# Side-chain requirements of a minibinder against a YgiT-type zinc finger protein

The target is a YgiT-type zinc finger domain-containing protein from the Microgenomates group, possibly a single domain of it: MNKCYLCGGKLERKNVNIARYWGKELIALNDVPALICQKCGERFFEAKISNKIDEKIKGVLENKKIIPKINIPVVQFS

The starting design is an 84-residue minibinder: GPKYSREQLVGMLKDRGLEMERHPGLKGVSDDVLQRAAEKRVDENAEKFAIANAIEDPEDRAAVKNLILEKNYDKVYDDVLAAQ

This is the structural model for those sequences.
Amino acid sequence: MNKCYLCGGKLERKNVNIARYWGKELIALNDVPALICQKCGERFFEAKISNKIDEKIKGVLENKKIIPKINIPVVQFS
Amino acid sequence: GPKYSREQLVGMLKDRGLEMERHPGLKGVSDDVLQRAAEKRVDENAEKFAIANAIEDPEDRAAVKNLILEKNYDKVYDDVLAAQ
């Protein structure tokens, strides 16, 4: 992928930190390879990277290893 | 490579939802509720999925399809929870 399919802008290969909800769990993943559109800012993940993200999240949810955690305050808006 | 049918895209959103069903907050969710939530989000994004399906490179097509799906998994989950 050499250009953004949504706006035609140039893509930059960059590692990003992401967070994903999977049910009620919030899972953070660091240093994820992405393609970022310099014009519209959309972040694309190649299919192999998307599959690896899903595999890592599933591994955490299965509670197979003790992993580093951070405290995230949860506040009710209403 | 393969282009994504409506049924395949619905199935992809439902598969993430079935994994979410293993969590206590989704206990007892009917397939009908999950199916309708997934169909709603695929239909709302039909034009964007058509953009993805026009892409000839199968890896690029998958990446664009995944971008659209990732923006919608949480919405399906929210719809399922609201139906409880």

The site spans helices, strands and loops of the target. The binder's first helix meets target Trp22, Asp54 and Lys58. Its third helix runs from target Met1, Tyr5, Leu6 and Phe44, past the charged strand residues Glu42 and Arg20, to the loop at Gly23 and Lys24.

All structures and binding outcomes are computed rather than measured, and may be mistaken. Each variant makes replacements in the parent sequence, the best binder so far, and is compared with it; only improvements are carried forward.

## Around target Ala47 and the N-terminal patch

The Ala62→Asp variant is predicted to lose affinity for the target. Binder Ala62, in the third helix, only grazes target Ala47, and the variant cannot be placed reliably on the target. Aspartate's low helix propensity may contribute, but the contacts offer no explanation.

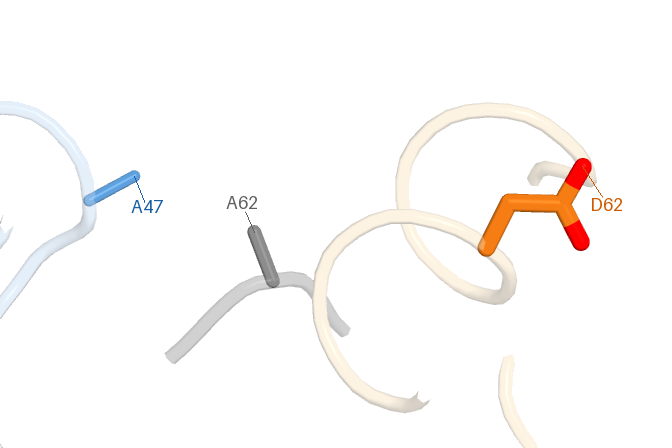
Ala62→Asp overlaid on the parent pose near target Ala47, with the old side chain gray, the new one orange and target residues blue. In every panel, a dashed line is a polar contact in that particular model; the text goes by what most predictions agree on, which may be fewer bonds.

The Ile51→Val + Ile55→Leu variant binds far worse, according to the prediction. In the parent sequence, loop residue Ile55 rests against target Tyr5, which Ile51 of the second helix just reaches. No dependable binding geometry remains, suggesting that side-chain shape matters at one or both positions even when hydrophobic character is kept.

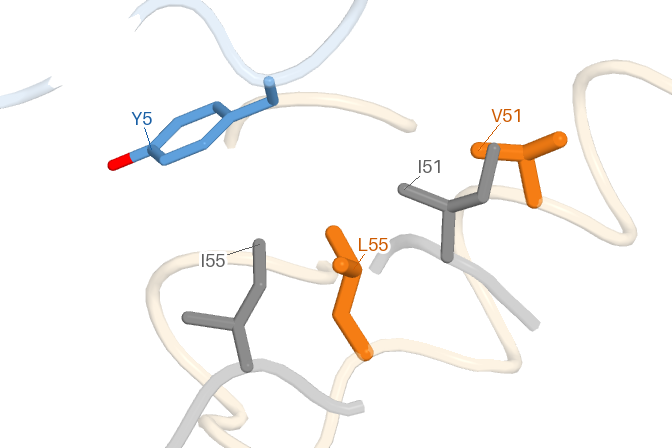
Ile51→Val + Ile55→Leu beside target Tyr5.

For Leu67→Tyr, predicted binding is improved, and the variant becomes the parent sequence. Binder Leu67 lies against target Leu6 and Phe44. Tyrosine keeps both contacts and also reaches target Glu42, forming a hydrogen bond, although binder Val64 loses touch with target Phe44. A ring tipped with a hydroxyl appears to suit this hydrophobic patch with an acidic rim.

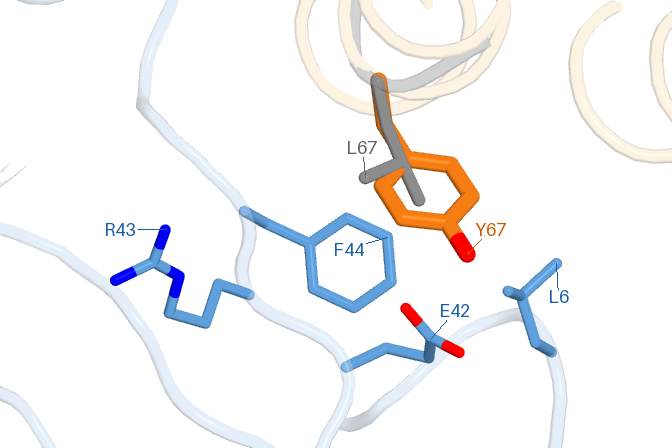
Leu67→Tyr among target Leu6, Glu42, Arg43 and Phe44.

If Glu19→Ile + Glu59→Ile + Ala63→Leu is engineered into this binder, the target is expected to find it a much looser partner. Binder Glu19 contacts target Trp22 and pairs with Lys58, a salt bridge that isoleucine cannot make. Binder Glu59 skims target Ala47, and binder Ala63 skims target Met1, Phe45 and Glu46. The variant's placement is uncertain; lost charge pairing and crowding at position 63 are both plausible causes.

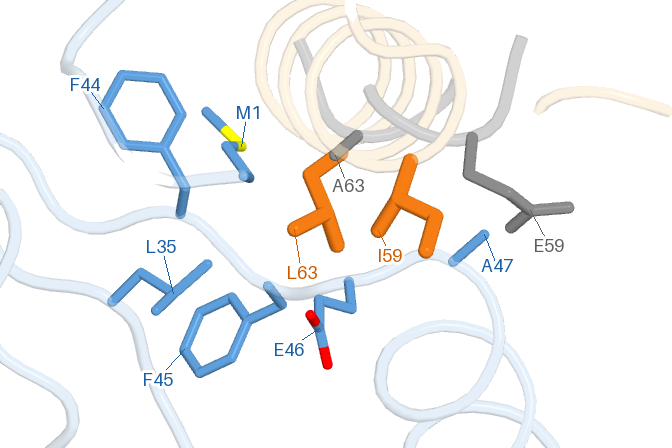
Glu59→Ile + Ala63→Leu overlaid on the parent pose near target Met1, Phe45, Glu46 and Ala47.

## The target's strands and adjoining surface

Once Val64→Trp + Glu70→Asp + Tyr77→Gln is made, the modelled interaction is undermined. Binder Trp64 adds target Leu6 and Phe44 to valine's contact with Tyr5. However, binder Asp70 keeps the salt bridge to target Arg20 without the accompanying packing, and Gln77 merely brushes target Tyr21 and Gly23, whereas tyrosine sat against Gly23. Elsewhere, binder Ala63 gains target Glu46 and binder Arg16 leaves target Trp22. The lost packing may outweigh the gains.

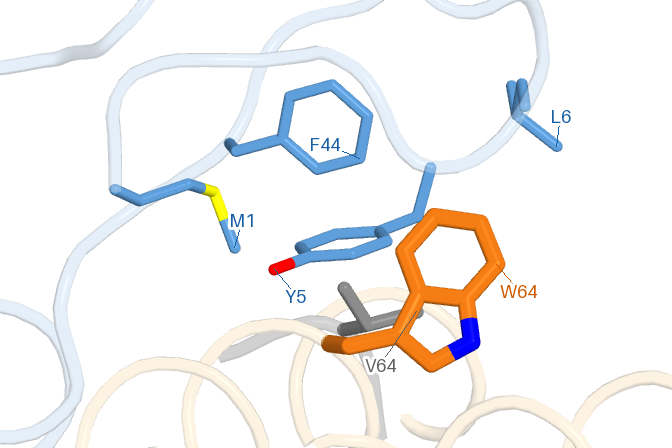
Val64→Trp among target Met1, Tyr5, Leu6 and Phe44.

Computed affinity following Glu70→Gln + Asp74→Gln turns out higher, and both replacements are kept. Binder Gln70 still lies against target Arg20, exchanging the salt bridge for a hydrogen bond and removing a negative charge near target Asp54. Binder Asp74 scarcely reaches target Tyr21, whereas the longer Gln74 contacts both Tyr21 and Gly23 and hydrogen-bonds to the latter's backbone. Relieved repulsion, added reach or both could account for the gain, which comes despite binder Glu19 losing its packing against target Trp22.

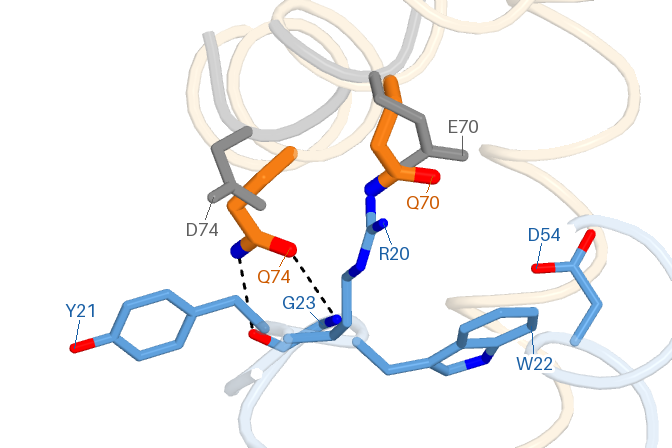
Glu70→Gln + Asp74→Gln with target Arg20, Tyr21, Trp22, Gly23 and Asp54.

The Arg22→Glu + Tyr67→His + Tyr77→Phe variant is expected to suffer a large loss of affinity. In the parent sequence, Arg22 has no lasting partner, Tyr67 bridges target Leu6, Phe44 and Glu42, and Tyr77 covers target Gly23 and Lys24. The smaller histidine may fail to span its patch, but without a reliable complex the cause stays open.

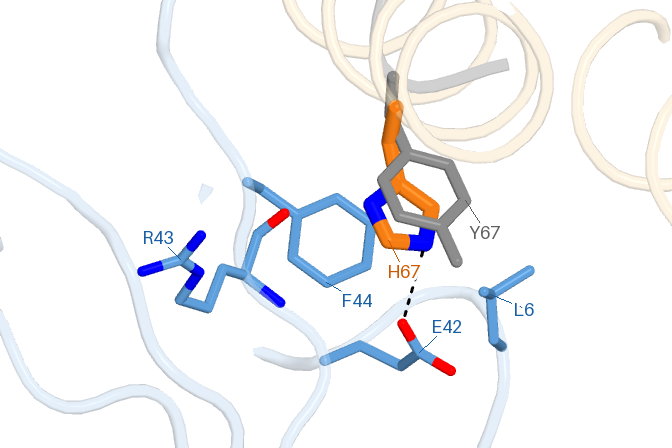
Tyr67→His among target Leu6, Glu42, Arg43 and Phe44.

The Pro24→Glu + Leu81→Glu variant is modelled as binding far worse. Binder Pro24 makes no stable target contact and Leu81 only grazes target Lys24, so the contacts do not explain why the variant lacks a well-defined placement. The replacements may disturb the binder's own conformation.

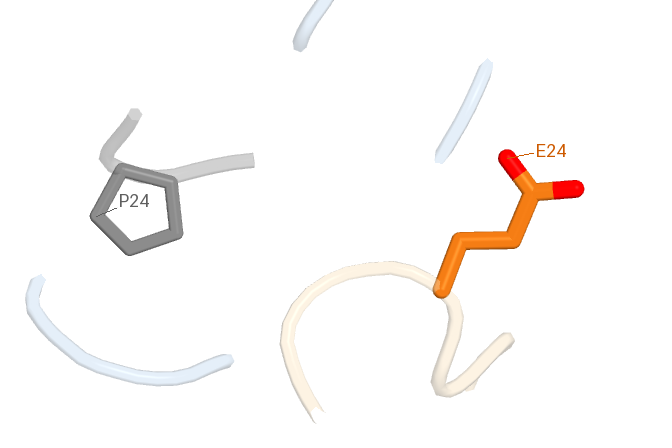
Pro24→Glu overlaid on the parent pose, with no target residue near enough to draw.

For Ala62→Glu + Lys65→Ala, predicted binding is essentially unchanged, and the parent sequence stands. Binder Glu62 turns a marginal contact with target Ala47 into packing, while position 65 has no steady partner before or after. This tolerance of glutamate suggests that charge alone does not explain the loss with Asp62.

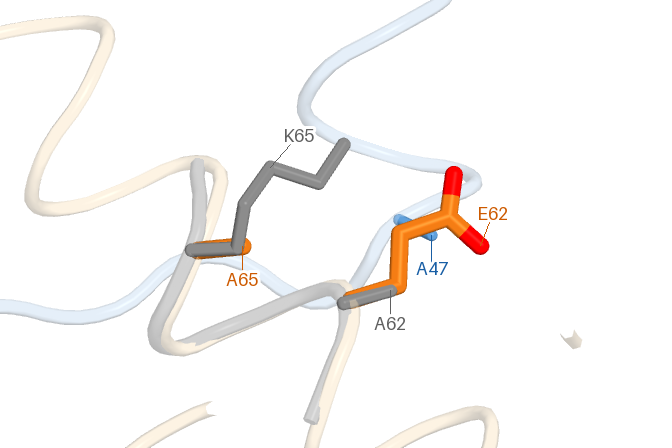
Ala62→Glu + Lys65→Ala with target Ala47.

With Ile51→His + Lys71→Asn built in, the binder is predicted to be a much looser partner. Binder Lys71 forms a salt bridge with target Glu42 that neutral asparagine cannot reproduce, while Ile51, at the fringe of target Tyr5, may mainly support the binder's fold. No trustworthy complex emerges, and either replacement could be responsible.

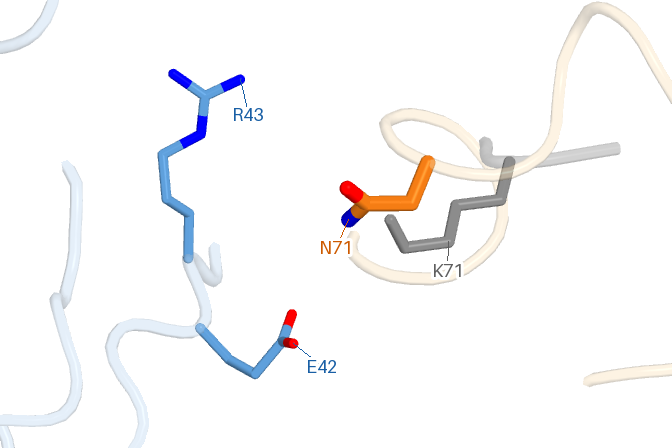
Lys71→Asn beside target Glu42 and Arg43.

## The target's Trp22–Glu25 turn and neighbouring helix

Once Glu21→Phe + Ala62→Glu + Tyr77→Phe is made, the computed interaction is strengthened, and all three replacements enter the parent sequence. Binder position 21 has no persistent target contact in either form, Glu62 again settles against target Ala47, and Phe77 preserves tyrosine's contacts with target Gly23 and Lys24. In a binder loop, His23 leaves target Leu61 to hydrogen-bond with target Glu25, and Leu26 comes to rest on target Lys24. These indirect changes may underlie the gain, which cannot be assigned to one replacement.

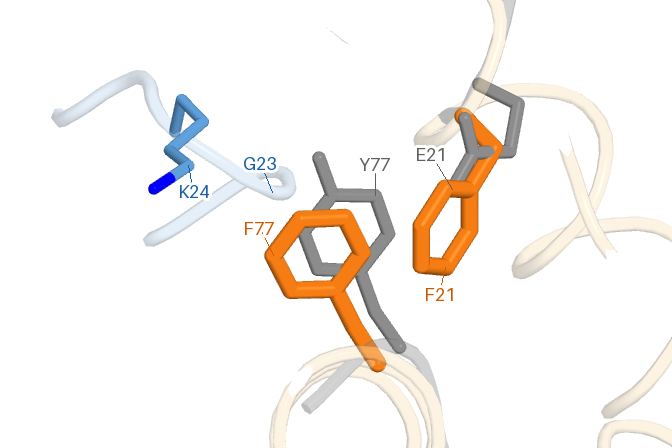
Glu21→Phe + Tyr77→Phe with target Gly23 and Lys24.

Predicted affinity following Arg16→Glu + Leu26→Phe + Ile51→Thr turns out far lower. Binder position 16 stays against target Trp22, but its salt bridge to target Asp54 becomes an encounter between like charges. Positions 26 and 51 keep their respective contacts with target Lys24 and, faintly, Tyr5. New contacts join binder Glu16, Asp60 and Asn66 to target Lys58, the Met1 backbone and Ser50, respectively. The charge reversal is a plausible cause despite the new salt bridge to Lys58, although the other replacements may contribute.

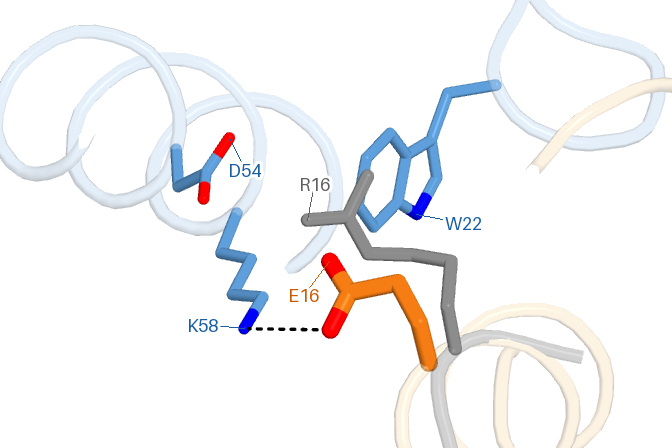
Arg16→Glu among target Trp22, Asp54 and Lys58.

The Met20→Trp + Asp60→Arg + Phe77→Leu variant is predicted to lose much of its affinity. Binder Met20 fits against target Trp22 and Gly23, and Phe77 against target Gly23 and Lys24. Binder Asp60 contacts target Met1 and Tyr5, hydrogen-bonding to the latter. The variant has no dependable bound arrangement, perhaps because added bulk or the missing ring at position 77 spoils these fits.

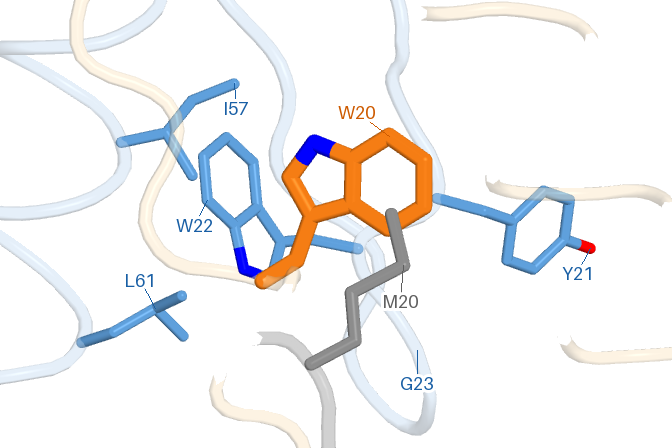
Met20→Trp overlaid on the parent pose near target Tyr21, Trp22, Gly23, Ile57 and Leu61.

The Glu19→Arg + Leu26→Lys variant is expected to bind worse. Binder Glu19 now only skirts target Trp22 and Lys58, and arginine puts a positive charge near that lysine. Binder Lys26 likewise trades leucine's packing for a like charge beside target Lys24, and binder His23 loses its hold on target Glu25. Repulsion at either lysine could explain the loss.

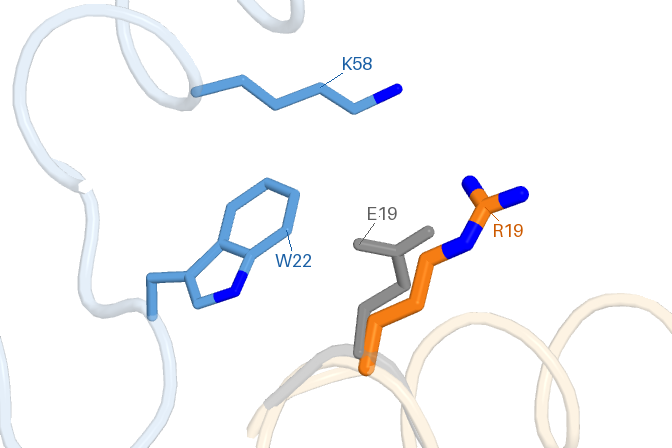
Glu19→Arg beside target Trp22 and Lys58.

For His23→Asn, modelled binding is greatly weakened relative to the parent sequence. Binder His23 lies against target Lys24 and Glu25 and hydrogen-bonds to the latter. Asparagine makes only a glancing contact with target Leu61, and the binder shifts on the target. This single replacement isolates the position, and suggests that a smaller amide cannot supply the ring's reach and packing.

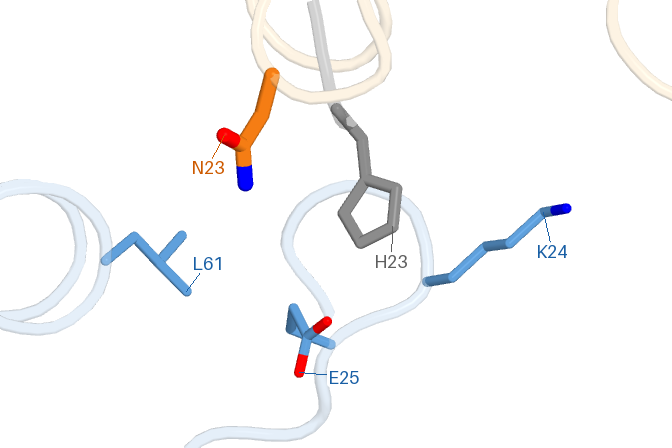
His23→Asn with target Lys24, Glu25 and Leu61.

If Arg16→Val + His23→Glu + Ile51→Leu is introduced, the target is predicted to hold the binder far more loosely. Binder Val16 retains contact with target Trp22 but forfeits the salt bridge to Asp54. Binder Glu23 abandons target Lys24 and Glu25 for Leu61, possibly repelled by Glu25, and position 51 loses its slight contact with target Tyr5. The two lost polar interactions are likely contributors, though neither is isolated here.

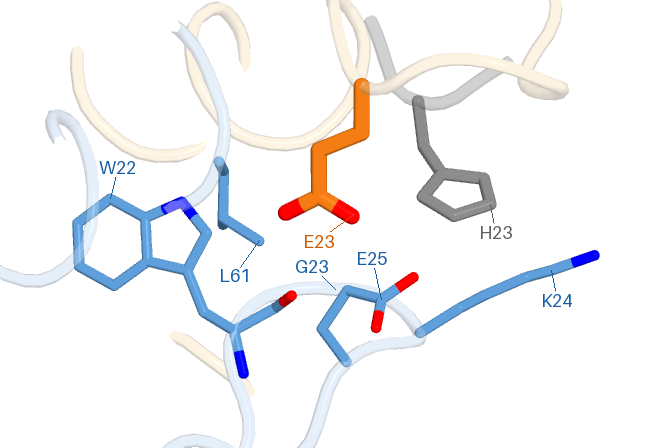
His23→Glu with target Trp22, Gly23, Lys24, Glu25 and Leu61.

## The interface as a whole

The best design carries Glu21→Phe + Ala62→Glu + Leu67→Tyr + Glu70→Gln + Asp74→Gln + Tyr77→Phe. It is predicted to bind far better than the starting design, with a confidently modelled interface.

Its sequence is: GPKYSREQLVGMLKDRGLEMFRHPGLKGVSDDVLQRAAEKRVDENAEKFAIANAIEDPEDREAVKNYILQKNYQKVFDDVLAAQ

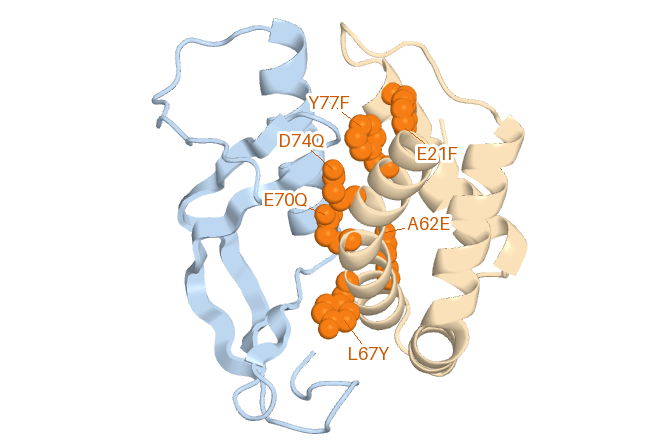
The final complex, with the target pale blue, the binder pale orange and side chains that differ from the start as orange spheres.

Along the binder's third helix, the predictions favor side chains that combine packing with hydrogen bonding. The clearest case is Tyr67, over target Leu6, Phe44 and Glu42. Glutamines at 70 and 74, favored as a pair, engage target Arg20 and the Gly23 backbone, and an aromatic ring at 77 covers target Gly23 and Lys24. Binder Ile55, Asp60 and Val64 surround target Tyr5, while Lys71 pairs with target Glu42, although their separate contributions are untested.

Around the target's turn, the predictions favor histidine at binder position 23, facing target Glu25. The best design supports it with hydrophobic Met20 and Leu26, and with Arg16 opposite target Asp54. The predictions disfavor asparagine at 23 and aspartate at 62. Less directly, because the evidence comes from combined replacements, they argue against altering binder Ile51 and against placing like charges beside target Asp54, Lys58 or Lys24.